Student: The target is an NFACT RNA-binding domain-containing protein from a viral metagenome.

Target sequence: MKTQVIYIPSLKCEVTYTIGQNASDNDAIIDAAGPNDIWFHVNNKPSCHVIATVPDDINRSDIKYIVSQGVVLCKKNSYPSEKKLPILFTRVKNIQKTSKPGQVFIPEDCQSIKVC

Starting minibinder: MKLAIPADAESPEGRRAMAKSIVDFFRDRGEKALRKFLKSSDFKEMLENFKDENKEQFLKDIEEFLKQ

Predicted structure:
Amino acid sequence: MKTQVIYIPSLKCEVTYTIGQNASDNDAIIDAAGPNDIWFHVNNKPSCHVIATVPDDINRSDIKYIVSQGVVLCKKNSYPSEKKLPILFTRVKNIQKTSKPGQVFIPEDCQSIKVC
Amino acid sequence: MKLAIPADAESPEGRRAMAKSIVDFFRDRGEKALRKFLKSSDFKEMLENFKDENKEQFLKDIEEFLKQ
Repeated sequence: MKTQVIYIPSLKCEVTYTIGQNASDNDAIIDAAGPNDIWFHVNNKPSCHVIATVPDDINRSDIKYIVSQGVVLCKKNSYPSEKKLPILFTRVKNIQKTSKPGQVFIPEDCQSIKVC
Repeated sequence: MKLAIPADAESPEGRRAMAKSIVDFFRDRGEKALRKFLKSSDFKEMLENFKDENKEQFLKDIEEFLKQ
């Protein structure tokens, strides 16, 4: 797994993004994450997992800045040449793991998509 | 329910493991829930990313694991 600490000007703070490099990493970063951290995956395609560590004191209106950076990282680390790529994201607490490492289910009412 | 497609779904071995894990996930939830998922728009959208030959084999693998 790899870690990127990104300064987000709109938040005036750094946010840590953790990127899984294989199925074991993808399970491990979910297990280590807090329930309100944000998970990212390319919609309907094989993909790395990206998790943003959300600061406890973040305003709800500022989550969009964390999401915007997370979708860019997910695309860059999965399909960097794609021009428009829908990225699925949700809070880690909404993820339901399967018996296969790196394979998860997301309930319908917890699915969010952002194209980048 | 949407499935996040694992990175190894590009290989036959990964797709077969994916089919098994779907069946295993729904085994605790019941066959009715599995059938609902298999008819869902989420599952159909996922299958649109498969080549036709791989789609047929994936569905056969799901049925095989259901019998176990």

All structures and binding effects here are computed and would need experiments to confirm them.

For the first trial, my colleague expects binder mutation A7→Q to weaken binding. Is that so?

Tutor: No, it is predicted to bind more strongly. In the binder's loop, A7 only grazes target P46 and S47. The longer glutamine hydrogen-bonds to target N26 and rests against S47 and C48, which probably explains the gain. A7→Q joins the parent sequence, the best design so far.

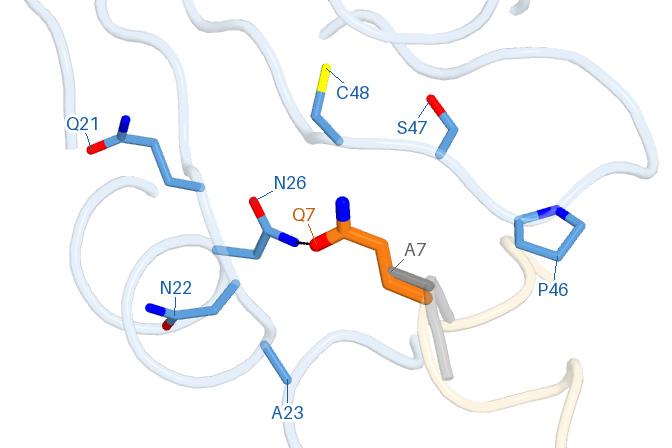
A7→Q near target N26, S47 and C48, with the old side chain gray, the new one orange and target residues blue. Only one of the repeated predictions is pictured each time, with dashes for its possible hydrogen bonds; the text goes by what most predictions agree on, which may be fewer bonds.

Student: Would L3→F be considered affinity-maturing in the predictions?

Tutor: No, predicted affinity erodes sharply. On the binder's strand, both residues lie against target Q103 and F105. Contacts shift elsewhere, with binder M18 losing target Q103, so the larger ring may fit this spot poorly.

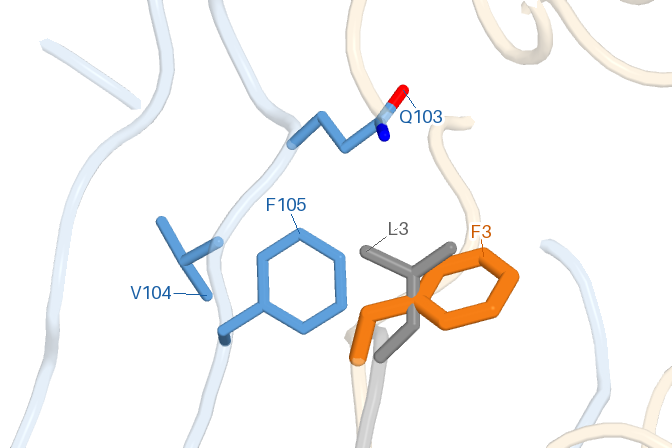
L3→F beside target Q103, V104 and F105.

Student: Does the F25→T variant lose predicted affinity?

Tutor: Yes, modelled affinity is lost. F25, in the binder's first helix, spans target Q96, T98 and F105. Threonine reaches only F105, suggesting that the ring's breadth matters.

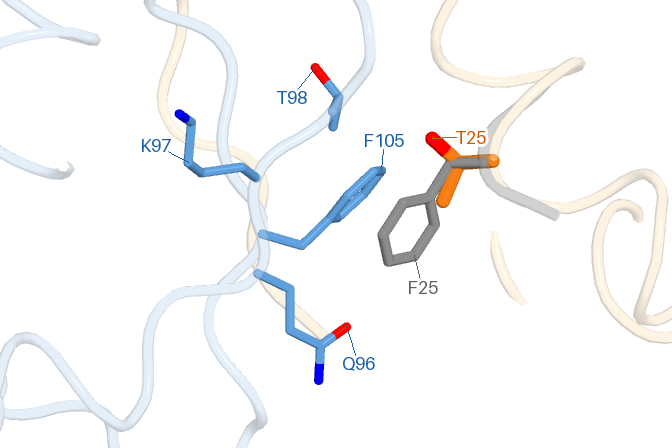
F25→T with target Q96, T98 and F105.

Student: My colleague expects S21→G to bind more poorly than the parent sequence. Do you agree?

Tutor: No, computed binding is stronger. This first-helix serine gives up its hydrogen bond to target Q103, and glycine hardly meets the target. However, binder D24 gains a hydrogen bond to target S99, and binder P6 meets target G102. Removing the side chain may let the helix settle closer. S21→G is carried forward.

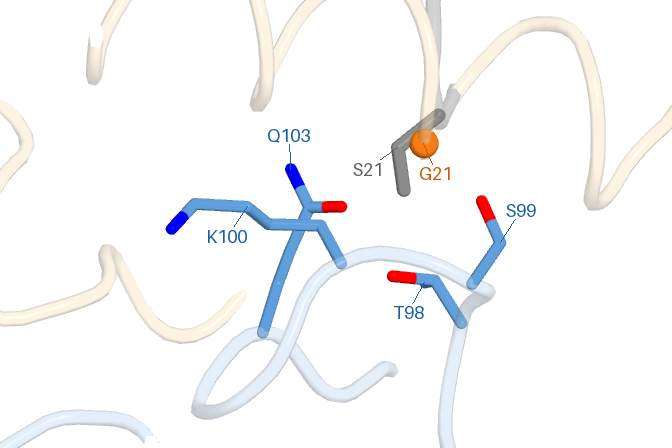
S21→G facing target T98, S99, K100 and Q103.

Student: Is M1→R expected to mature affinity?

Tutor: No, predicted affinity falls steeply. The binder's first residue lies against target F105 and P107. Arginine keeps F105 and hydrogen-bonds to target Q96, but loses P107. Methionine's nonpolar chain seems better suited to those two rings.

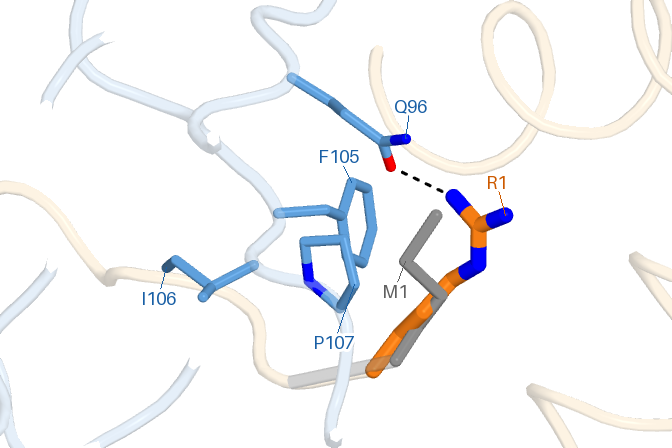
M1→R near target Q96, F105 and P107.

Student: Does D42→S cost any modelled affinity?

Tutor: No, predicted affinity is preserved. D42, in the binder's third helix, only brushes target Q111, and serine only brushes target E108, so neither appears to contribute much. The parent sequence keeps D42.

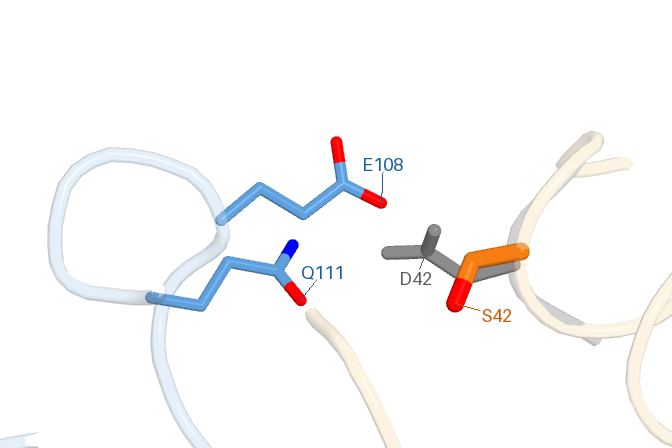
D42→S with target E108 and Q111.

Student: Is my colleague justified in expecting poorer binding from Q7→E together with F37→I?

Tutor: Yes, predicted binding is weaker. Glutamate retains the loop's hydrogen bonds to target N26 and the N22 backbone, but adds a charge and loses packing against N22. In the binder's second helix, isoleucine scarcely reaches target F105, which F37 rests against. Either mutation could be responsible.

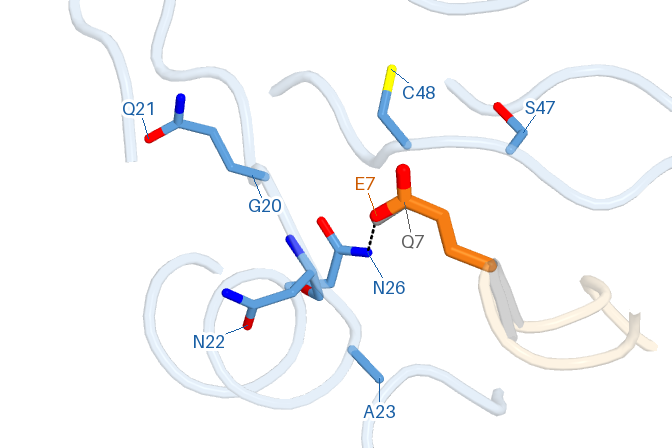
Q7→E among target N22, N26, S47 and C48.

Student: Would L3→A with D42→P count as affinity-maturing in the model?

Tutor: No, computed affinity erodes greatly. Alanine on the binder's strand keeps target F105 but loses Q103. Proline gains contact with target E108, though it may strain the binder's third helix. Lost strand packing is a plausible cause, but this trial cannot separate the two.

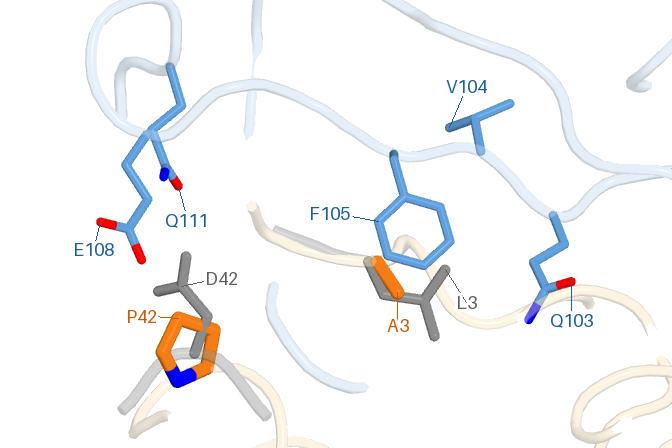
L3→A and D42→P with target Q103, F105, E108 and Q111.

Student: Is the I5→M variant predicted to lose affinity?

Tutor: No, modelled affinity holds. Just past the binder's strand, both residues hydrogen-bond through their backbone to target H41 and lie along N44, K45 and P46. One sizeable nonpolar chain apparently substitutes for another. The mutation is not kept.

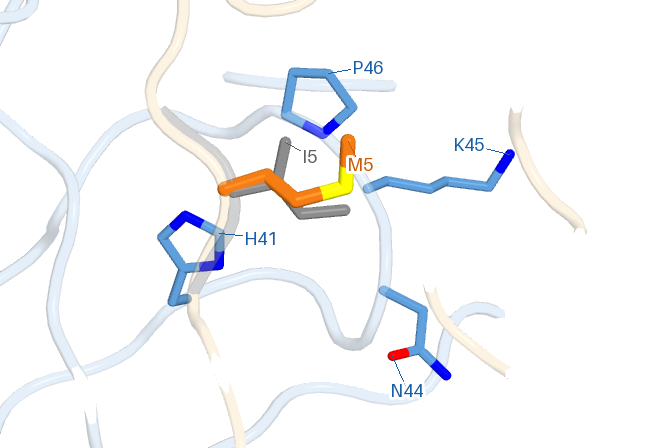
I5→M against target H41, N44, K45 and P46.

Student: My colleague predicts weaker binding for I5→A with F26→Q. What is your opinion?

Tutor: The predictions agree, by a wide margin. Alanine keeps the backbone bond to target H41 and contact with P46, but loses N44 and K45. In the binder's first helix, glutamine still meets target F105, though with a polar amide replacing an aromatic ring. Binder D24 also loses target S99. Both mutations may thin the nonpolar packing.

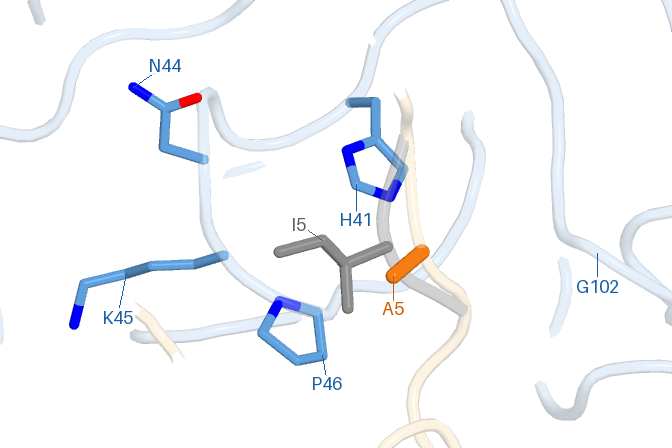
I5→A beside target H41, N44, K45 and P46.

Student: Does L3→K mature predicted affinity?

Tutor: No, it erodes severely in the predictions. Binder L3 nestles against target Q103 and F105, whereas the lysine variant cannot be placed reliably on the target. Burying a charge there may be costly, but there are no dependable new contacts to examine.

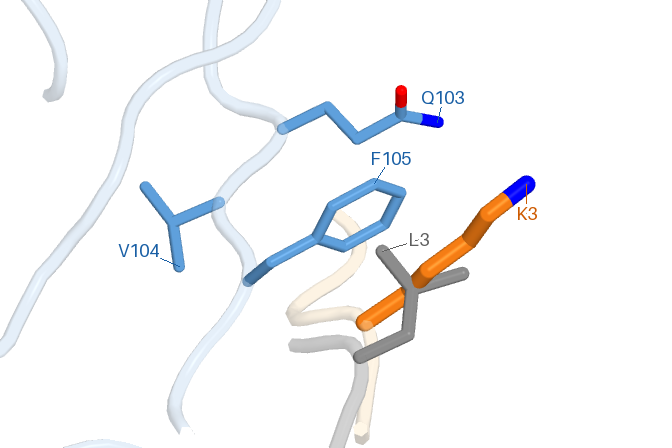
L3→K with target Q103, V104 and F105.

Student: Does the F26→R variant lose computed affinity?

Tutor: Yes, predicted affinity drops. Binder F26 leans on target F105, while arginine finds no lasting partner on the target, and neighbouring binder F25 loses target T98. An aromatic ring probably suits this nonpolar cluster better than a charge.

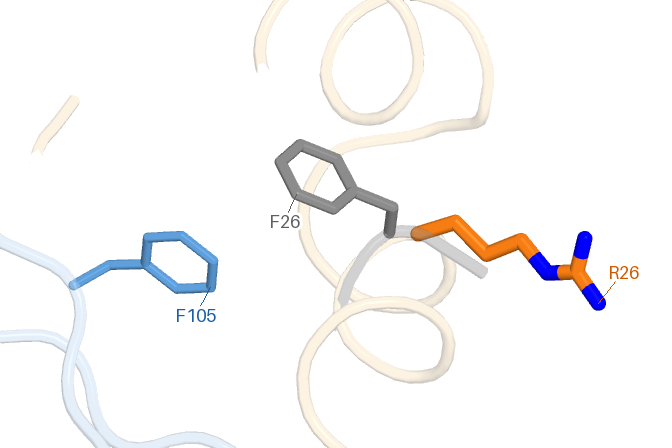
F26→R near target F105.

Student: Would I5→P with D42→S bind more poorly, as my colleague expects?

Tutor: No, the pair is predicted to bind more strongly. Proline keeps isoleucine's backbone bond and contacts with target N44, K45 and P46, and adds packing against H41. Serine only skims target N44 and E108. Since D42→S alone makes little difference, proline is the likely contributor, perhaps by stiffening the binder's loop. Both mutations enter the parent sequence.

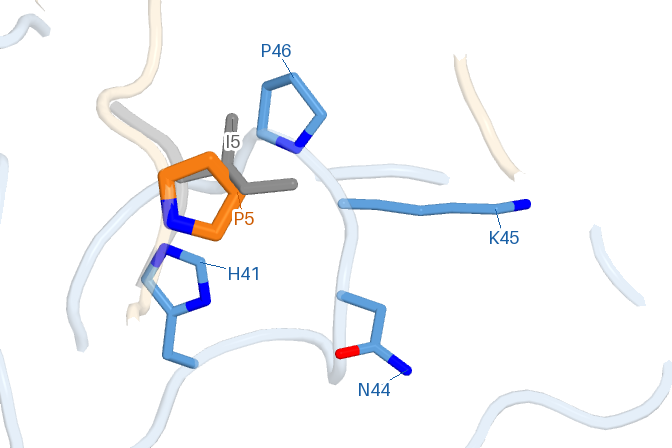
I5→P against target H41, N44, K45 and P46.

Student: Would the model class S41→K as affinity-maturing?

Tutor: No, predicted affinity stays flat. Neither residue at this position in the binder's third helix holds a target contact, so the added charge seems to have nothing to engage. S41 stays.

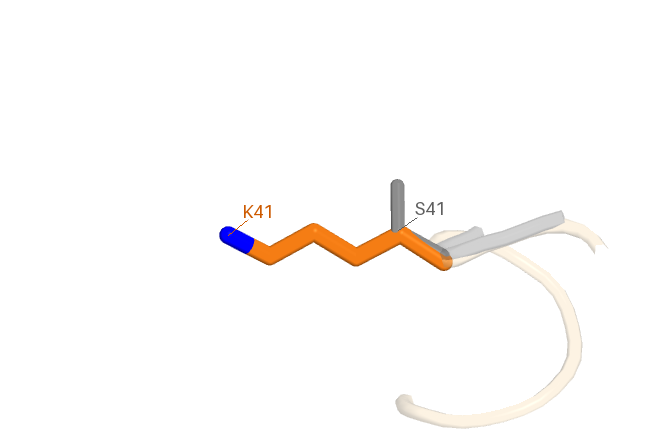
S41→K, with no target residue close enough to draw.

Student: Is affinity expected to fall with F50→Y?

Tutor: No, computed affinity is preserved. Neither ring in this binder loop engages the target consistently. Binder E45 gains a hydrogen bond to target N44 without evident benefit, and F50 stays.

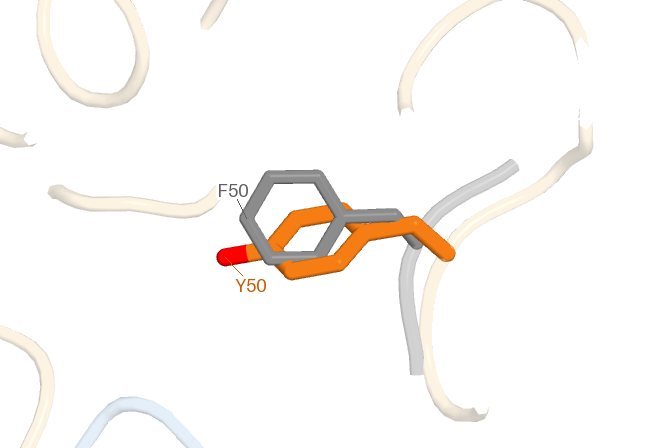
F50→Y, with no target residue near enough to show.

Student: My colleague expects P6→Q to bind less well than the parent sequence. Is that true?

Tutor: Yes, modelled binding weakens. Binder P6 fits against target K100, G102 and Q103. Glutamine trades Q103 for target A23 and a hydrogen bond to N26, but its loop neighbours suffer: binder P5 loses packing against target H41 and N44, and binder Q7 loses its bond to target N22. Proline probably holds this loop in shape.

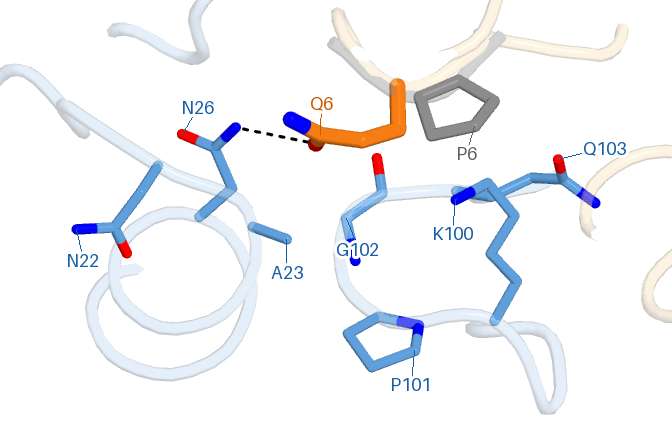
P6→Q among target A23, N26, K100, G102 and Q103.

Student: Is L3→F with F37→N predicted to mature affinity?

Tutor: No, modelled affinity erodes badly. Phenylalanine on the strand adds target T98 to leucine's contacts, but asparagine in the second helix hardly reaches target F105, and binder F26 loses that ring too. L3→F alone is very damaging in an earlier parent sequence, so the share due to F37→N is unclear.

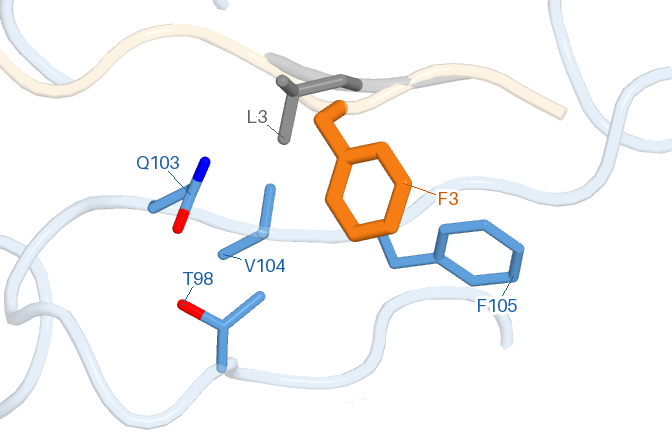
L3→F beside target T98, Q103 and F105.

Student: Does the D8→W variant lose predicted affinity?

Tutor: Yes, the computed loss is large. D8, in the binder's loop, forms a salt bridge with target K100, which bulky, neutral tryptophan cannot replace. That may be the cause, although the variant has no trustworthy bound arrangement to inspect.

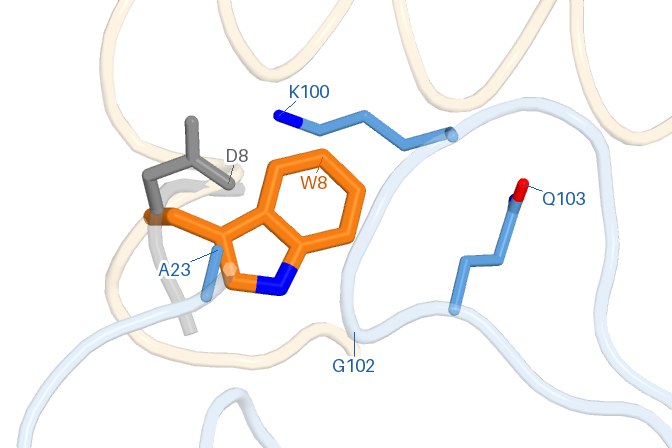
D8→W laid onto the parent sequence's pose, near target A23, K100, G102 and Q103.

Student: Which design is best overall, and what does this target want from a binder?

Tutor: The best carries I5→P, A7→Q, S21→G and D42→S, and is predicted to bind far better than the start.

Final sequence: MKLAPPQDAESPEGRRAMAKGIVDFFRDRGEKALRKFLKSSSFKEMLENFKDENKEQFLKDIEEFLKQ

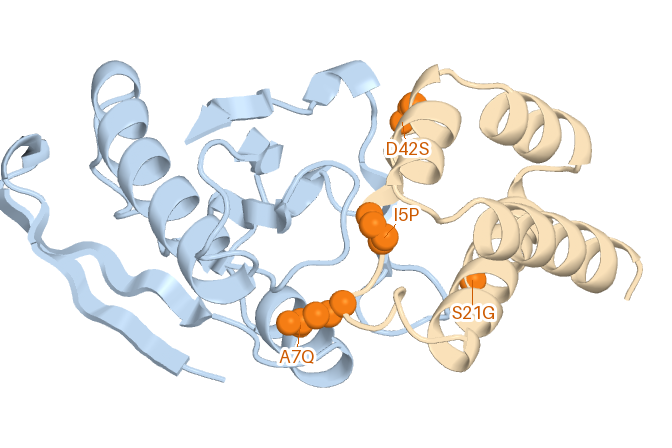
The whole final complex, with the target pale blue, the binder pale orange and side chains that differ from the start as orange spheres.

The predictions favor a binder strand whose K2 and A4 pair backbone to backbone with target I106 and V104. Around target F105, they favor a nonpolar cluster of binder M1, L3, F25, F26 and F37, with leucine at position 3 and aromatic rings at 25 and 26.

In the binder's loop, they favor prolines at 5 and 6, a glutamine at 7 that reaches target N26, and an acidic residue at 8 facing target K100. Glycine is preferred to serine at binder position 21, while the mutations tried alone at 41, 42 and 50 change little.

They disfavor positive charges at binder positions 1, 3 and 26, bulky rings at 3 and 8, and a small side chain at 25. A new hydrogen bond is no assurance of a predicted gain when existing packing is lost, as with M1→R and P6→Q.